A nanobody against an Hpt domain protein from Paucidesulfovibrio

Target, the Hpt domain-containing protein (possibly one domain of it): MGQRVDFDPDALMQNLEYDRELLCELLQAYVEDAPIRLAALTSSVENDEPGGVVTAAHSLKGMSSVIRVNGLEQQALELEMAGRDGDMDKIRTLFSTFQHDLERVLVQAREYLATN

Starting nanobody: EVQLQESGGGLVQAGGSLRLSCAASGSNFNIFYGGWYRQAPGKQREVVAVITASGTINYVDSVKGRFTISRDNAKNTVYLQMNSLKPEDTAVYYCNVVLTGDVWGDEWGKGTLVTVSS

Modelled complex:
Amino acid sequence: MGQRVDFDPDALMQNLEYDRELLCELLQAYVEDAPIRLAALTSSVENDEPGGVVTAAHSLKGMSSVIRVNGLEQQALELEMAGRDGDMDKIRTLFSTFQHDLERVLVQAREYLATN
Amino acid sequence: EVQLQESGGGLVQAGGSLRLSCAASGSNFNIFYGGWYRQAPGKQREVVAVITASGTINYVDSVKGRFTISRDNAKNTVYLQMNSLKPEDTAVYYCNVVLTGDVWGDEWGKGTLVTVSS
Repeated sequence: MGQRVDFDPDALMQNLEYDRELLCELLQAYVEDAPIRLAALTSSVENDEPGGVVTAAHSLKGMSSVIRVNGLEQQALELEMAGRDGDMDKIRTLFSTFQHDLERVLVQAREYLATN
Repeated sequence: EVQLQESGGGLVQAGGSLRLSCAASGSNFNIFYGGWYRQAPGKQREVVAVITASGTINYVDSVKGRFTISRDNAKNTVYLQMNSLKPEDTAVYYCNVVLTGDVWGDEWGKGTLVTVSS
């Protein structure tokens, strides 16, 4: 079992000095942008394009860091490294977990926005 | 890769002024928010001021009325104007920017020392 991968609003709130309006603005940008990056990653995995994996994973790594989801950040780093190695078997293994965890975080982020 | 360049620190007498600058170099990003933090010897880092892309500004109470944060989006630069400086303001000041757009990141400067003498 890897690191727990959940959106934790308290962790992000600390980073934003407990400014709830700022947290929601950032989270809104995340939920709008992350699905686009995930779609690009998915396409690169399906088309055996390790260069596209590097590009999309690098973007998702930065996004995960900003919203303080360390588990996603680490998974994105591993995808980026596997992409640089051109290792599509490793990429496919890593991608399945990453896709599931990212979609879970997106649900959690959208739920937070709906109630705050 | 985004790099932050801080400047404007130094030694100043109490009652004096300093202006800190934090320039983010690189392309394909927007500064979602910028902030200045400080750390005095033996103390935890504390927020001083933050400014968002929409222009929302917050200050720690101890600097309100004396410090002004601003940003120049064309130069990707965040500023902290520090007036009426007190010895208690002596600290290393760190810039932080959160980036969005094509490049997302949470970037920190290396710090610039501000020393306020009596």

The site was mostly helical, with a hydrophobic patch formed by the target's Leu22, Leu26, Met63 and Val66. Around it lay the acidic Glu17, Asp19, Glu21, Glu25 and Asp33, and the basic Arg37 and Arg68. The starting binder covered the leucines with Phe32 and Tyr33 of CDR1, while Trp104 of CDR3 lay against the target's Leu26, Ala29, Tyr30, Gly62, Met63 and Val66.

Every structure and binding effect described here was computed, not measured. Numbering is sequential along each chain and follows no antibody scheme. Each candidate was built on and compared with the reference, the best design up to that point.

1. The binder was modified by Phe32Ile and Gly101Pro, and its predicted affinity fell sharply. Phe32 had packed against the target's Leu22, Glu25 and Leu26, and the backbone of Gly101 in CDR3 had hydrogen-bonded to the target's Arg37. The candidate could not be placed reliably. Losing the ring or constraining the loop with proline could each have been responsible.

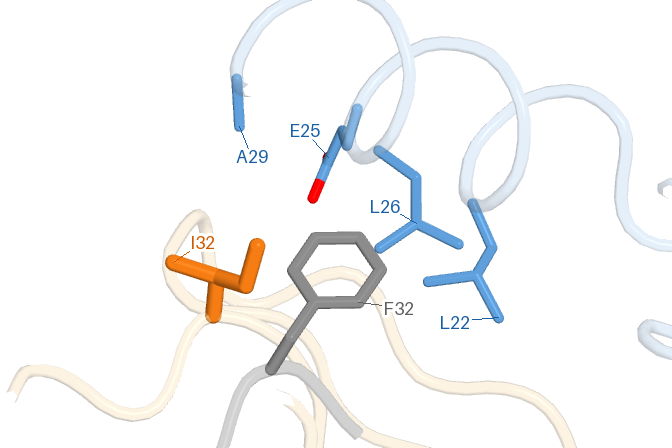
Phe32Ile beside the target's Leu22, Glu25, Leu26 and Ala29, with the old side chain gray, the new one orange and target residues blue. Only one of the repeated predictions is pictured each time, with dashes for its possible hydrogen bonds; the text follows the consensus of the predictions, so the two can differ.

2. With Phe32Trp alone, the modelled complex was about as tight as the reference's. The indole kept the packing on the target's Leu22 and Leu26 but lost Glu25. A larger aromatic ring apparently fitted without adding anything, and the reference stayed.

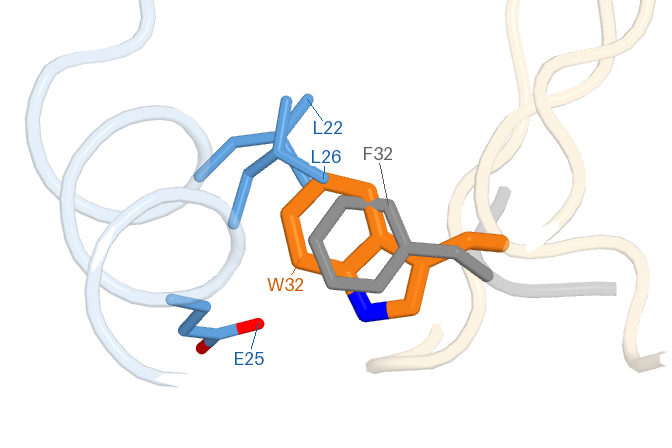
Phe32Trp with the target's Leu22, Glu25 and Leu26.

3. When Phe32Asp was made, predicted recognition deteriorated badly, and no dependable binding pose emerged. The mutation replaced the ring covering the target's Leu22 and Leu26 with a short carboxylate, which was probably costly to bury and repelled by the target's Glu25.

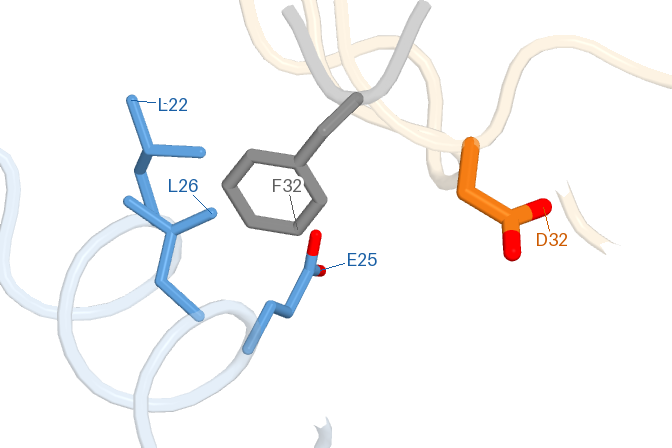
Phe32Asp with the target's Leu22, Glu25 and Leu26.

4. Given Asp106Gly in CDR3, the model expected diminished binding. Asp106 had formed a salt bridge with the target's Arg68, whereas glycine only grazed Val66. The binder's Asp102 also lost its backbone hydrogen bond to the target's Arg37, although Ser54 gained a bond to the target's Glu25 and Trp104 packed on its Asp33. Removing the whole side chain may have loosened the loop, so the loss need not have reflected the charge.

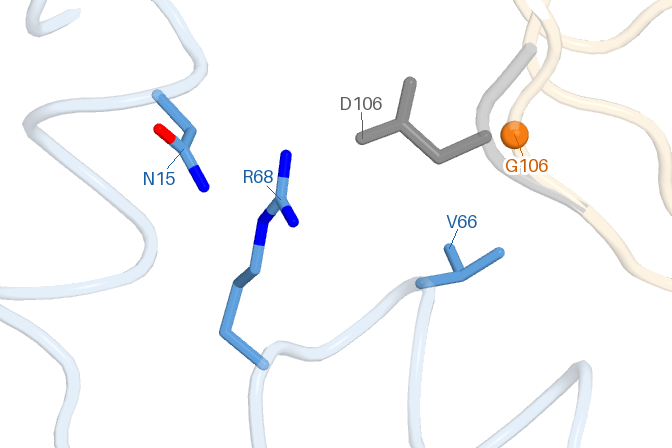
Asp106Gly with the target's Asn15, Val66 and Arg68.

5. Thr52Arg in CDR2 and Val98Ile in CDR3 were introduced together, and predicted affinity rose. Threonine had packed on the target's Leu22; arginine reached its acidic edge, pairing with Asp19 and lying against Glu21. Position 98 exchanged contact with the target's Val66 for Leu26. The binder's Asp102 traded its backbone bond to the target's Arg37 for a salt bridge and gained a backbone bond to Ser59, while Asp106 bonded to the target's Asn15. Both mutations suited their surroundings, but their contributions could not be separated. This became the reference.

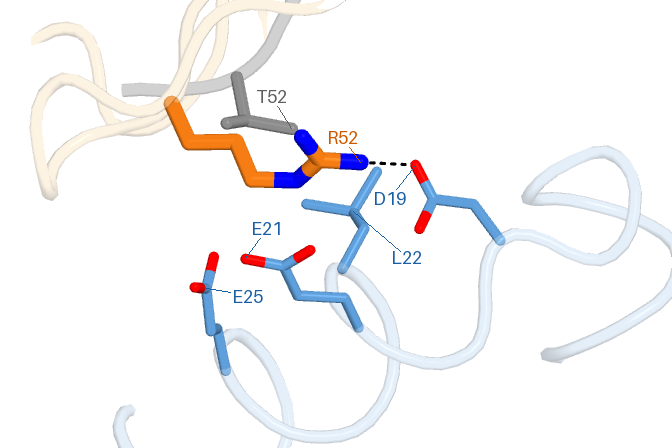
Thr52Arg with the target's Asp19, Glu21, Leu22 and Glu25.

6. The complex bearing Phe32Trp and Asp102Ser was predicted to be looser. Tryptophan retained the target's Leu22, Glu25 and Leu26 but lost Ala29, which phenylalanine touched in this reference. Serine barely reached the target's Arg37 and Ser59, giving up both of aspartate's interactions, and the bond from Asp106 to the target's Asn15 disappeared. Since tryptophan had been tolerated earlier, the missing carboxylate was the likelier cause.

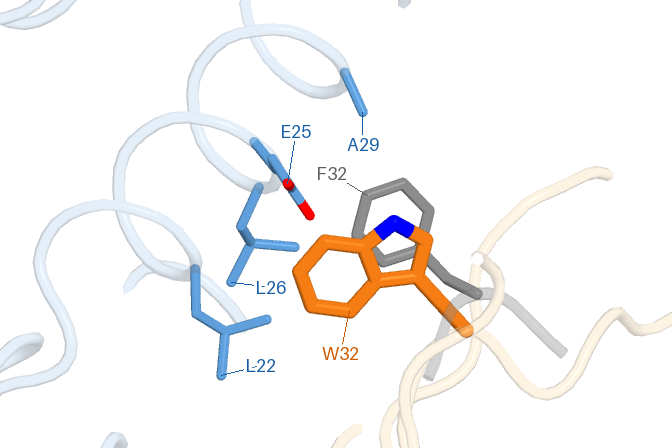
Phe32Trp with the target's Leu22, Glu25, Leu26 and Ala29.

7. With Thr56Leu, Ile98Asn and Gly105Ala, computed recognition deteriorated severely. Positions 56 and 105 made only glancing contacts before and after. The clearest change was at 98, where packing on the target's Leu26 gave way to faint contact with Asn15 and Val66. The binder's Asp102 lost its salt bridge and its bond to the target's Ser59, and Asp106 let go of the target's Asn15. A polar amide facing the hydrophobic patch was a plausible cause, though this candidate did not isolate it.

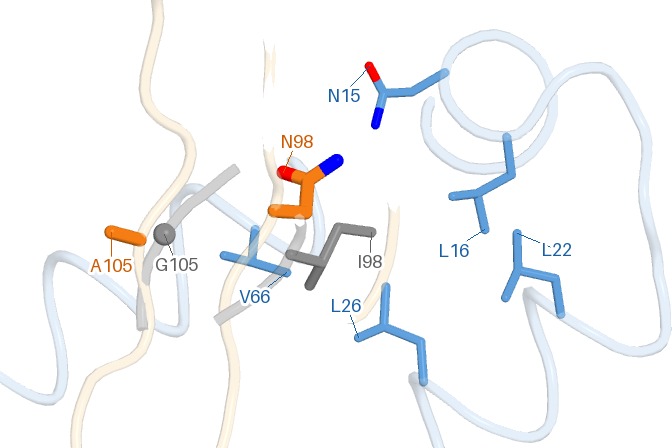
Ile98Asn and Gly105Ala with the target's Asn15, Leu16, Leu22, Leu26 and Val66.

8. Given Gly105Ala alone, the model expected improved binding. Both residues merely brushed the target's Val66, so the contacts did not explain the gain. Replacing glycine may have steadied the backbone next to the binder's Trp104. The mutation was carried forward, and the previous loss now pointed toward positions 56 or 98.

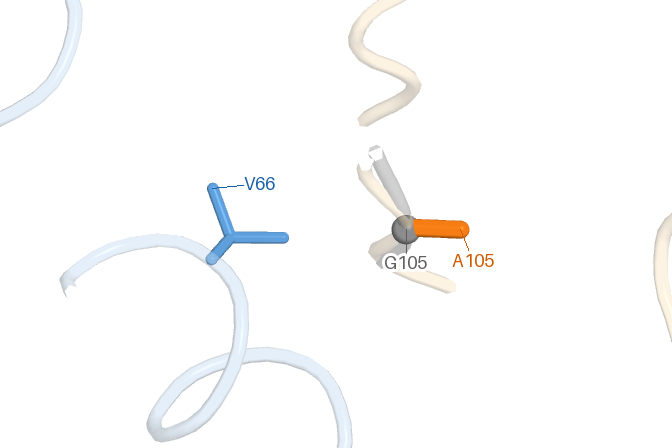
Gly105Ala with the target's Val66.

9. The binder received Phe32Trp and Ile98Ser, and its predicted affinity dropped steeply. Tryptophan lost the target's Leu22, and serine made no lasting contact where isoleucine had packed on Leu26. The polar links from the binder's Asp102 and Asp106 to the target's Arg37, Ser59 and Asn15 were lost too. This echoed candidate 7, suggesting that a hydrophobic residue at 98 helped seat CDR3.

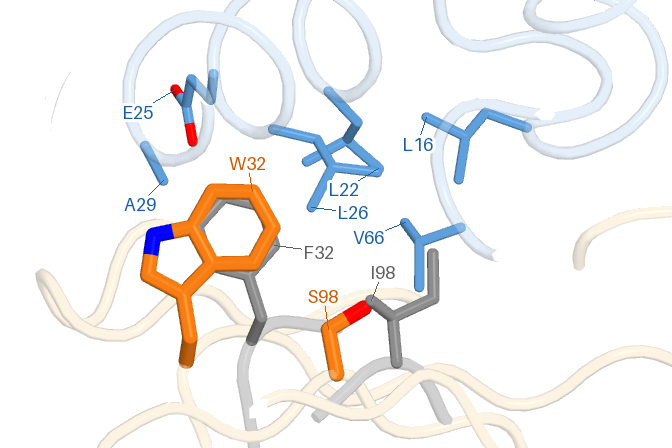
Phe32Trp and Ile98Ser with the target's Leu16, Leu22, Glu25, Leu26, Ala29 and Val66.

10. The complex bearing Ala105Ser was predicted to differ little from the reference's. Serine, like alanine, only skimmed the target's Val66. That fitted the idea that a small side chain mattered here for loop shape more than for contact. Alanine was retained.

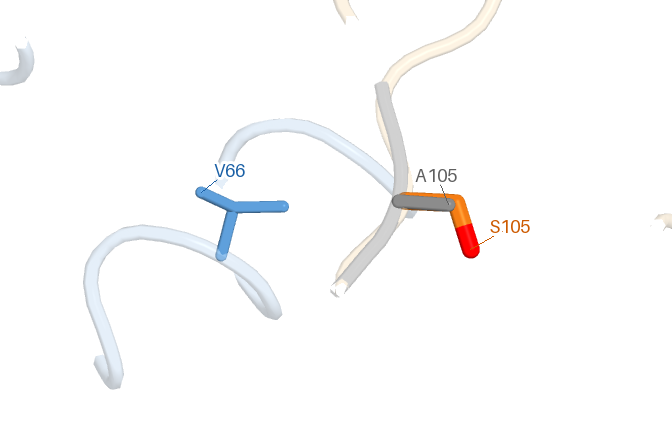
Ala105Ser with the target's Val66.

11. When Arg52Leu was made, predicted recognition deteriorated. Leucine packed on the target's Leu22, as the original threonine had, but the salt bridge to Asp19 was gone. Hydrophobic contact apparently could not replace a positive charge at this acidic edge.

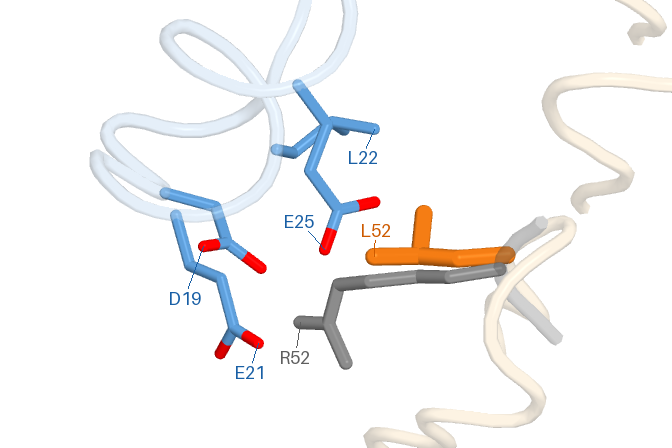
Arg52Leu with the target's Asp19, Glu21, Leu22 and Glu25.

12. Given Phe32Tyr, Thr100Ile and Gly101Ile, the model expected greatly diminished binding. Tyrosine kept only the target's Leu26, losing Leu22 and Glu25. Position 100 remained marginal, and Ile101 lost glycine's backbone bond to the target's Arg37. The binder's Asp102 lost its links to the target's Arg37 and Ser59, and Trp104 came off the target's Leu26. Two bulkier residues may have distorted CDR3, but no single mutation could be blamed.

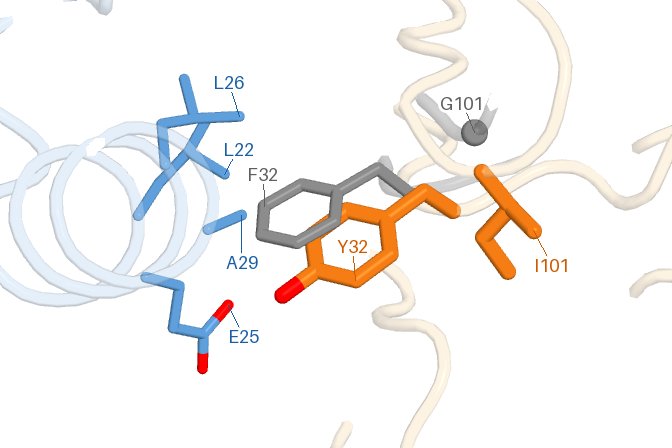
Phe32Tyr and Gly101Ile, shown with the target's Leu22, Glu25, Leu26 and Ala29.

13. The binder was modified by Arg52Ile, and its computed affinity fell. Like leucine, isoleucine exchanged the salt bridge with the target's Asp19 for packing on Leu22. Two differently branched hydrophobes had now given the same result, strengthening the case for charge.

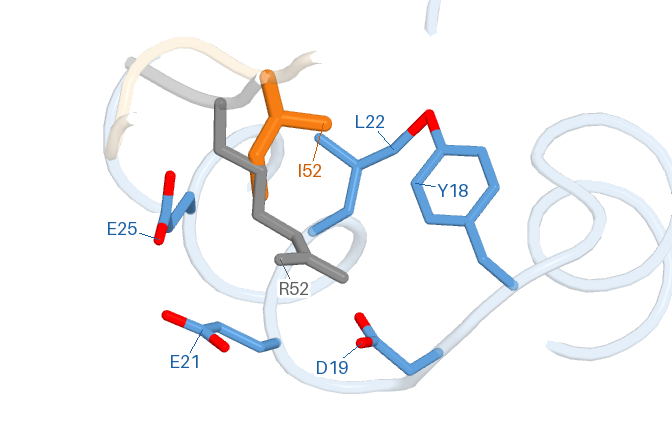
Arg52Ile with the target's Tyr18, Asp19, Glu21, Leu22 and Glu25.

14. The complex bearing Asp106Asn was predicted to be tighter. Asparagine kept the hydrogen bond to the target's Asn15 while giving up the salt bridge to Arg68, and the binder's Trp108 gained packing on the target's Glu17. The salt bridge was therefore dispensable in this model. Unlike glycine, the amide preserved aspartate's shape, and shedding a negative charge may have helped against a largely acidic site. This became the reference.

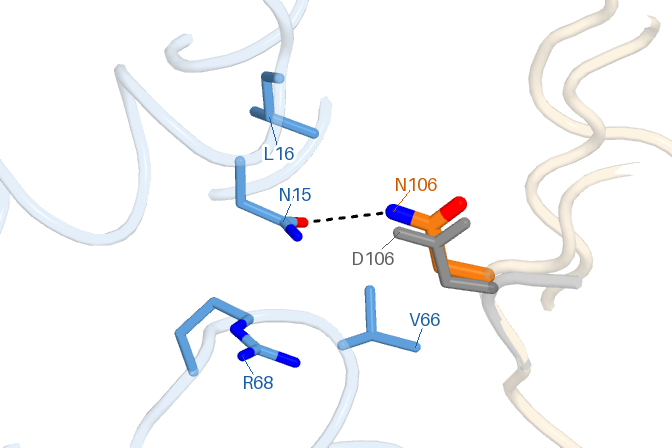
Asp106Asn with the target's Asn15, Leu16, Val66 and Arg68.

15. When Tyr33Phe, Thr56Ser and Asn58Asp were made, predicted recognition improved. Phenylalanine packed on the target's Leu22 as tyrosine had. In CDR2, positions 56 and 58 had lacked stable contacts; Ser56 now hydrogen-bonded to the target's Glu21, while Asp58 sat near that same carboxylate, a potentially repulsive pairing. The backbones of the binder's Ala53 and Ser54 bonded to the target's Glu25, and Arg52 added packing on Leu22, though Trp108 left the target's Glu17. A better-seated CDR2 may have explained the gain, but no mutation could be credited alone. All three were carried forward.

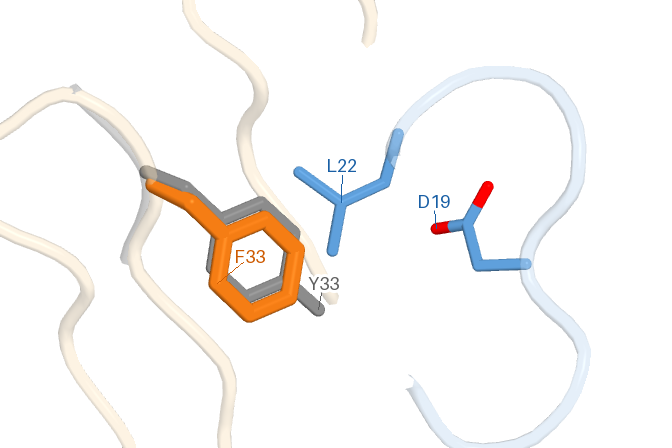
Tyr33Phe with the target's Asp19 and Leu22.

16. Given Phe33Tyr and Ser54Gly, the model expected essentially unaltered binding. Either ring packed on the target's Leu22, and glycine kept the backbone bond to Glu25 while losing serine's side-chain bond. Unless the two effects cancelled, neither hydroxyl mattered much. The reference stayed.

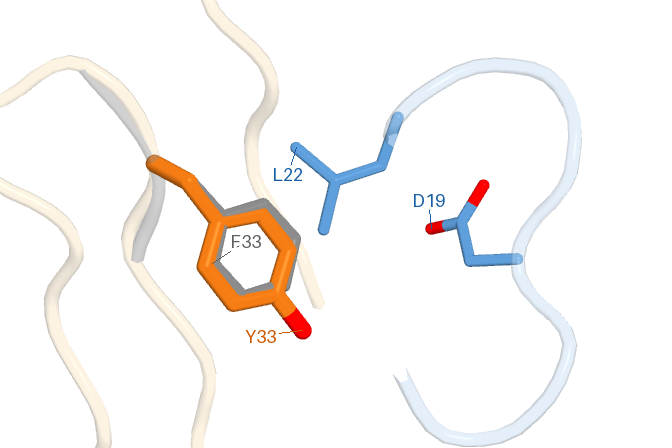
Phe33Tyr with the target's Asp19 and Leu22.

17. The binder was modified by Phe33Val, and its predicted affinity declined. Valine still touched the target's Leu22, but the binder's neighbouring Phe32 no longer did, and Asp58 moved away from the target's Glu21. An aromatic ring at 33 probably both covered that leucine and supported its neighbour.

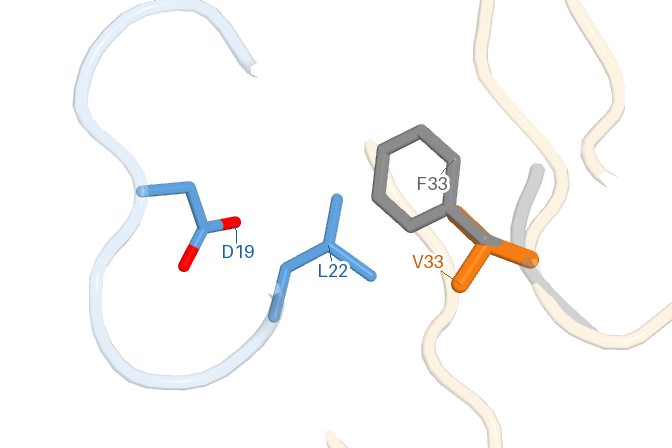
Phe33Val with the target's Asp19 and Leu22.

18. The complex bearing Arg52Asn was predicted to be far looser. In this reference, arginine formed salt bridges with the target's Asp19 and Glu21 and packed on Leu22; asparagine only grazed Glu25. The backbone bonds from the binder's Ala53 and Ser54 to that glutamate vanished, as did Phe32's contact with the target's Ala29. Offering neither charge nor hydrophobic packing, asparagine seemed to leave CDR2 unanchored.

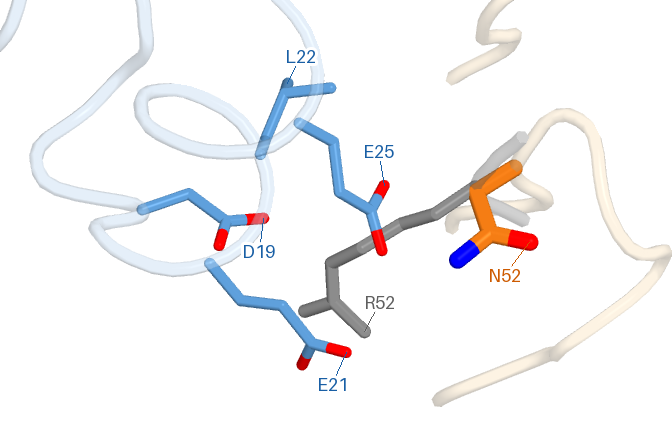
Arg52Asn with the target's Asp19, Glu21, Leu22 and Glu25.

19. When Ile98Asn was made alone, predicted recognition deteriorated sharply. Firm packing on the target's Leu22 and Leu26 became faint contact with Leu16, Leu22, Leu26 and Val66, and the binder's Asn106 lost its bond to the target's Asn15. This isolated what candidates 7 and 9 had suggested: a polar side chain was poorly suited to this hydrophobic surface.

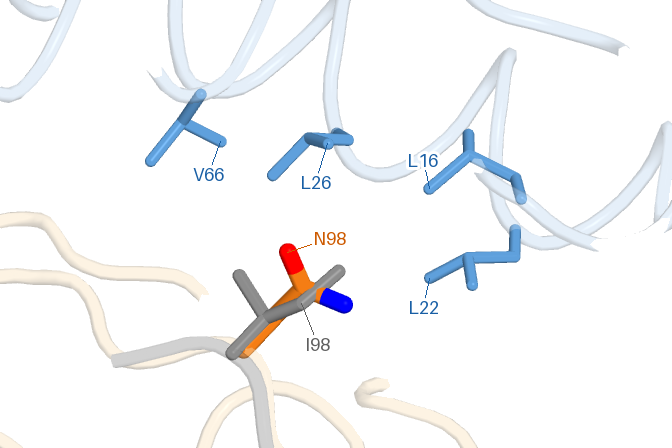
Ile98Asn with the target's Leu16, Leu22, Leu26 and Val66.

The best design overall was candidate 15, carrying Tyr33Phe, Thr52Arg, Thr56Ser, Asn58Asp, Val98Ile, Gly105Ala and Asp106Asn. It was predicted to bind far better than the starting nanobody, with a confidently modelled interface.

Final nanobody: EVQLQESGGGLVQAGGSLRLSCAASGSNFNIFFGGWYRQAPGKQREVVAVIRASGSIDYVDSVKGRFTISRDNAKNTVYLQMNSLKPEDTAVYYCNVILTGDVWANEWGKGTLVTVSS

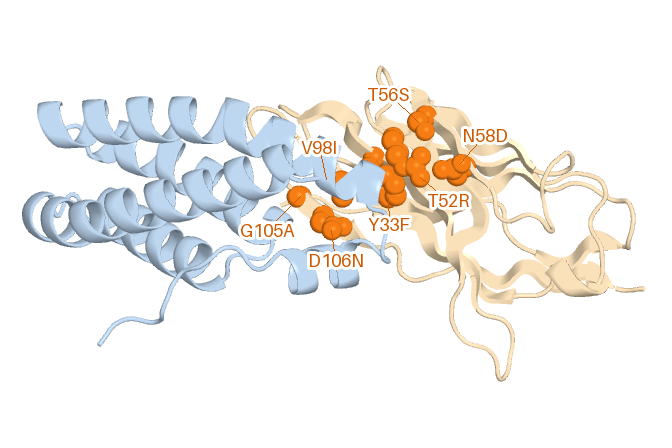
The whole final complex, with the target pale blue, the binder pale orange and side chains that differ from the start as orange spheres.

The predictions favored a binder that covered the target's Leu22 and Leu26 with aromatic rings at 32 and 33 and a hydrophobic side chain at 98, isoleucine in the best design. Trp104 made broad contact beside them, although it was never varied. At the edges, they favored arginine at 52 against the target's Asp19 and Glu21 and, less certainly, aspartate at 102 against its Arg37. Within CDR3, they preferred a small residue such as alanine or serine at 105, and asparagine at 106 bonding to the target's Asn15.

They argued against aspartate at 32, valine at 33, polar residues at 98, uncharged replacements at 52, and glycine at 105 or 106. Keeping Gly101 also looked prudent, although it was only ever replaced alongside other mutations.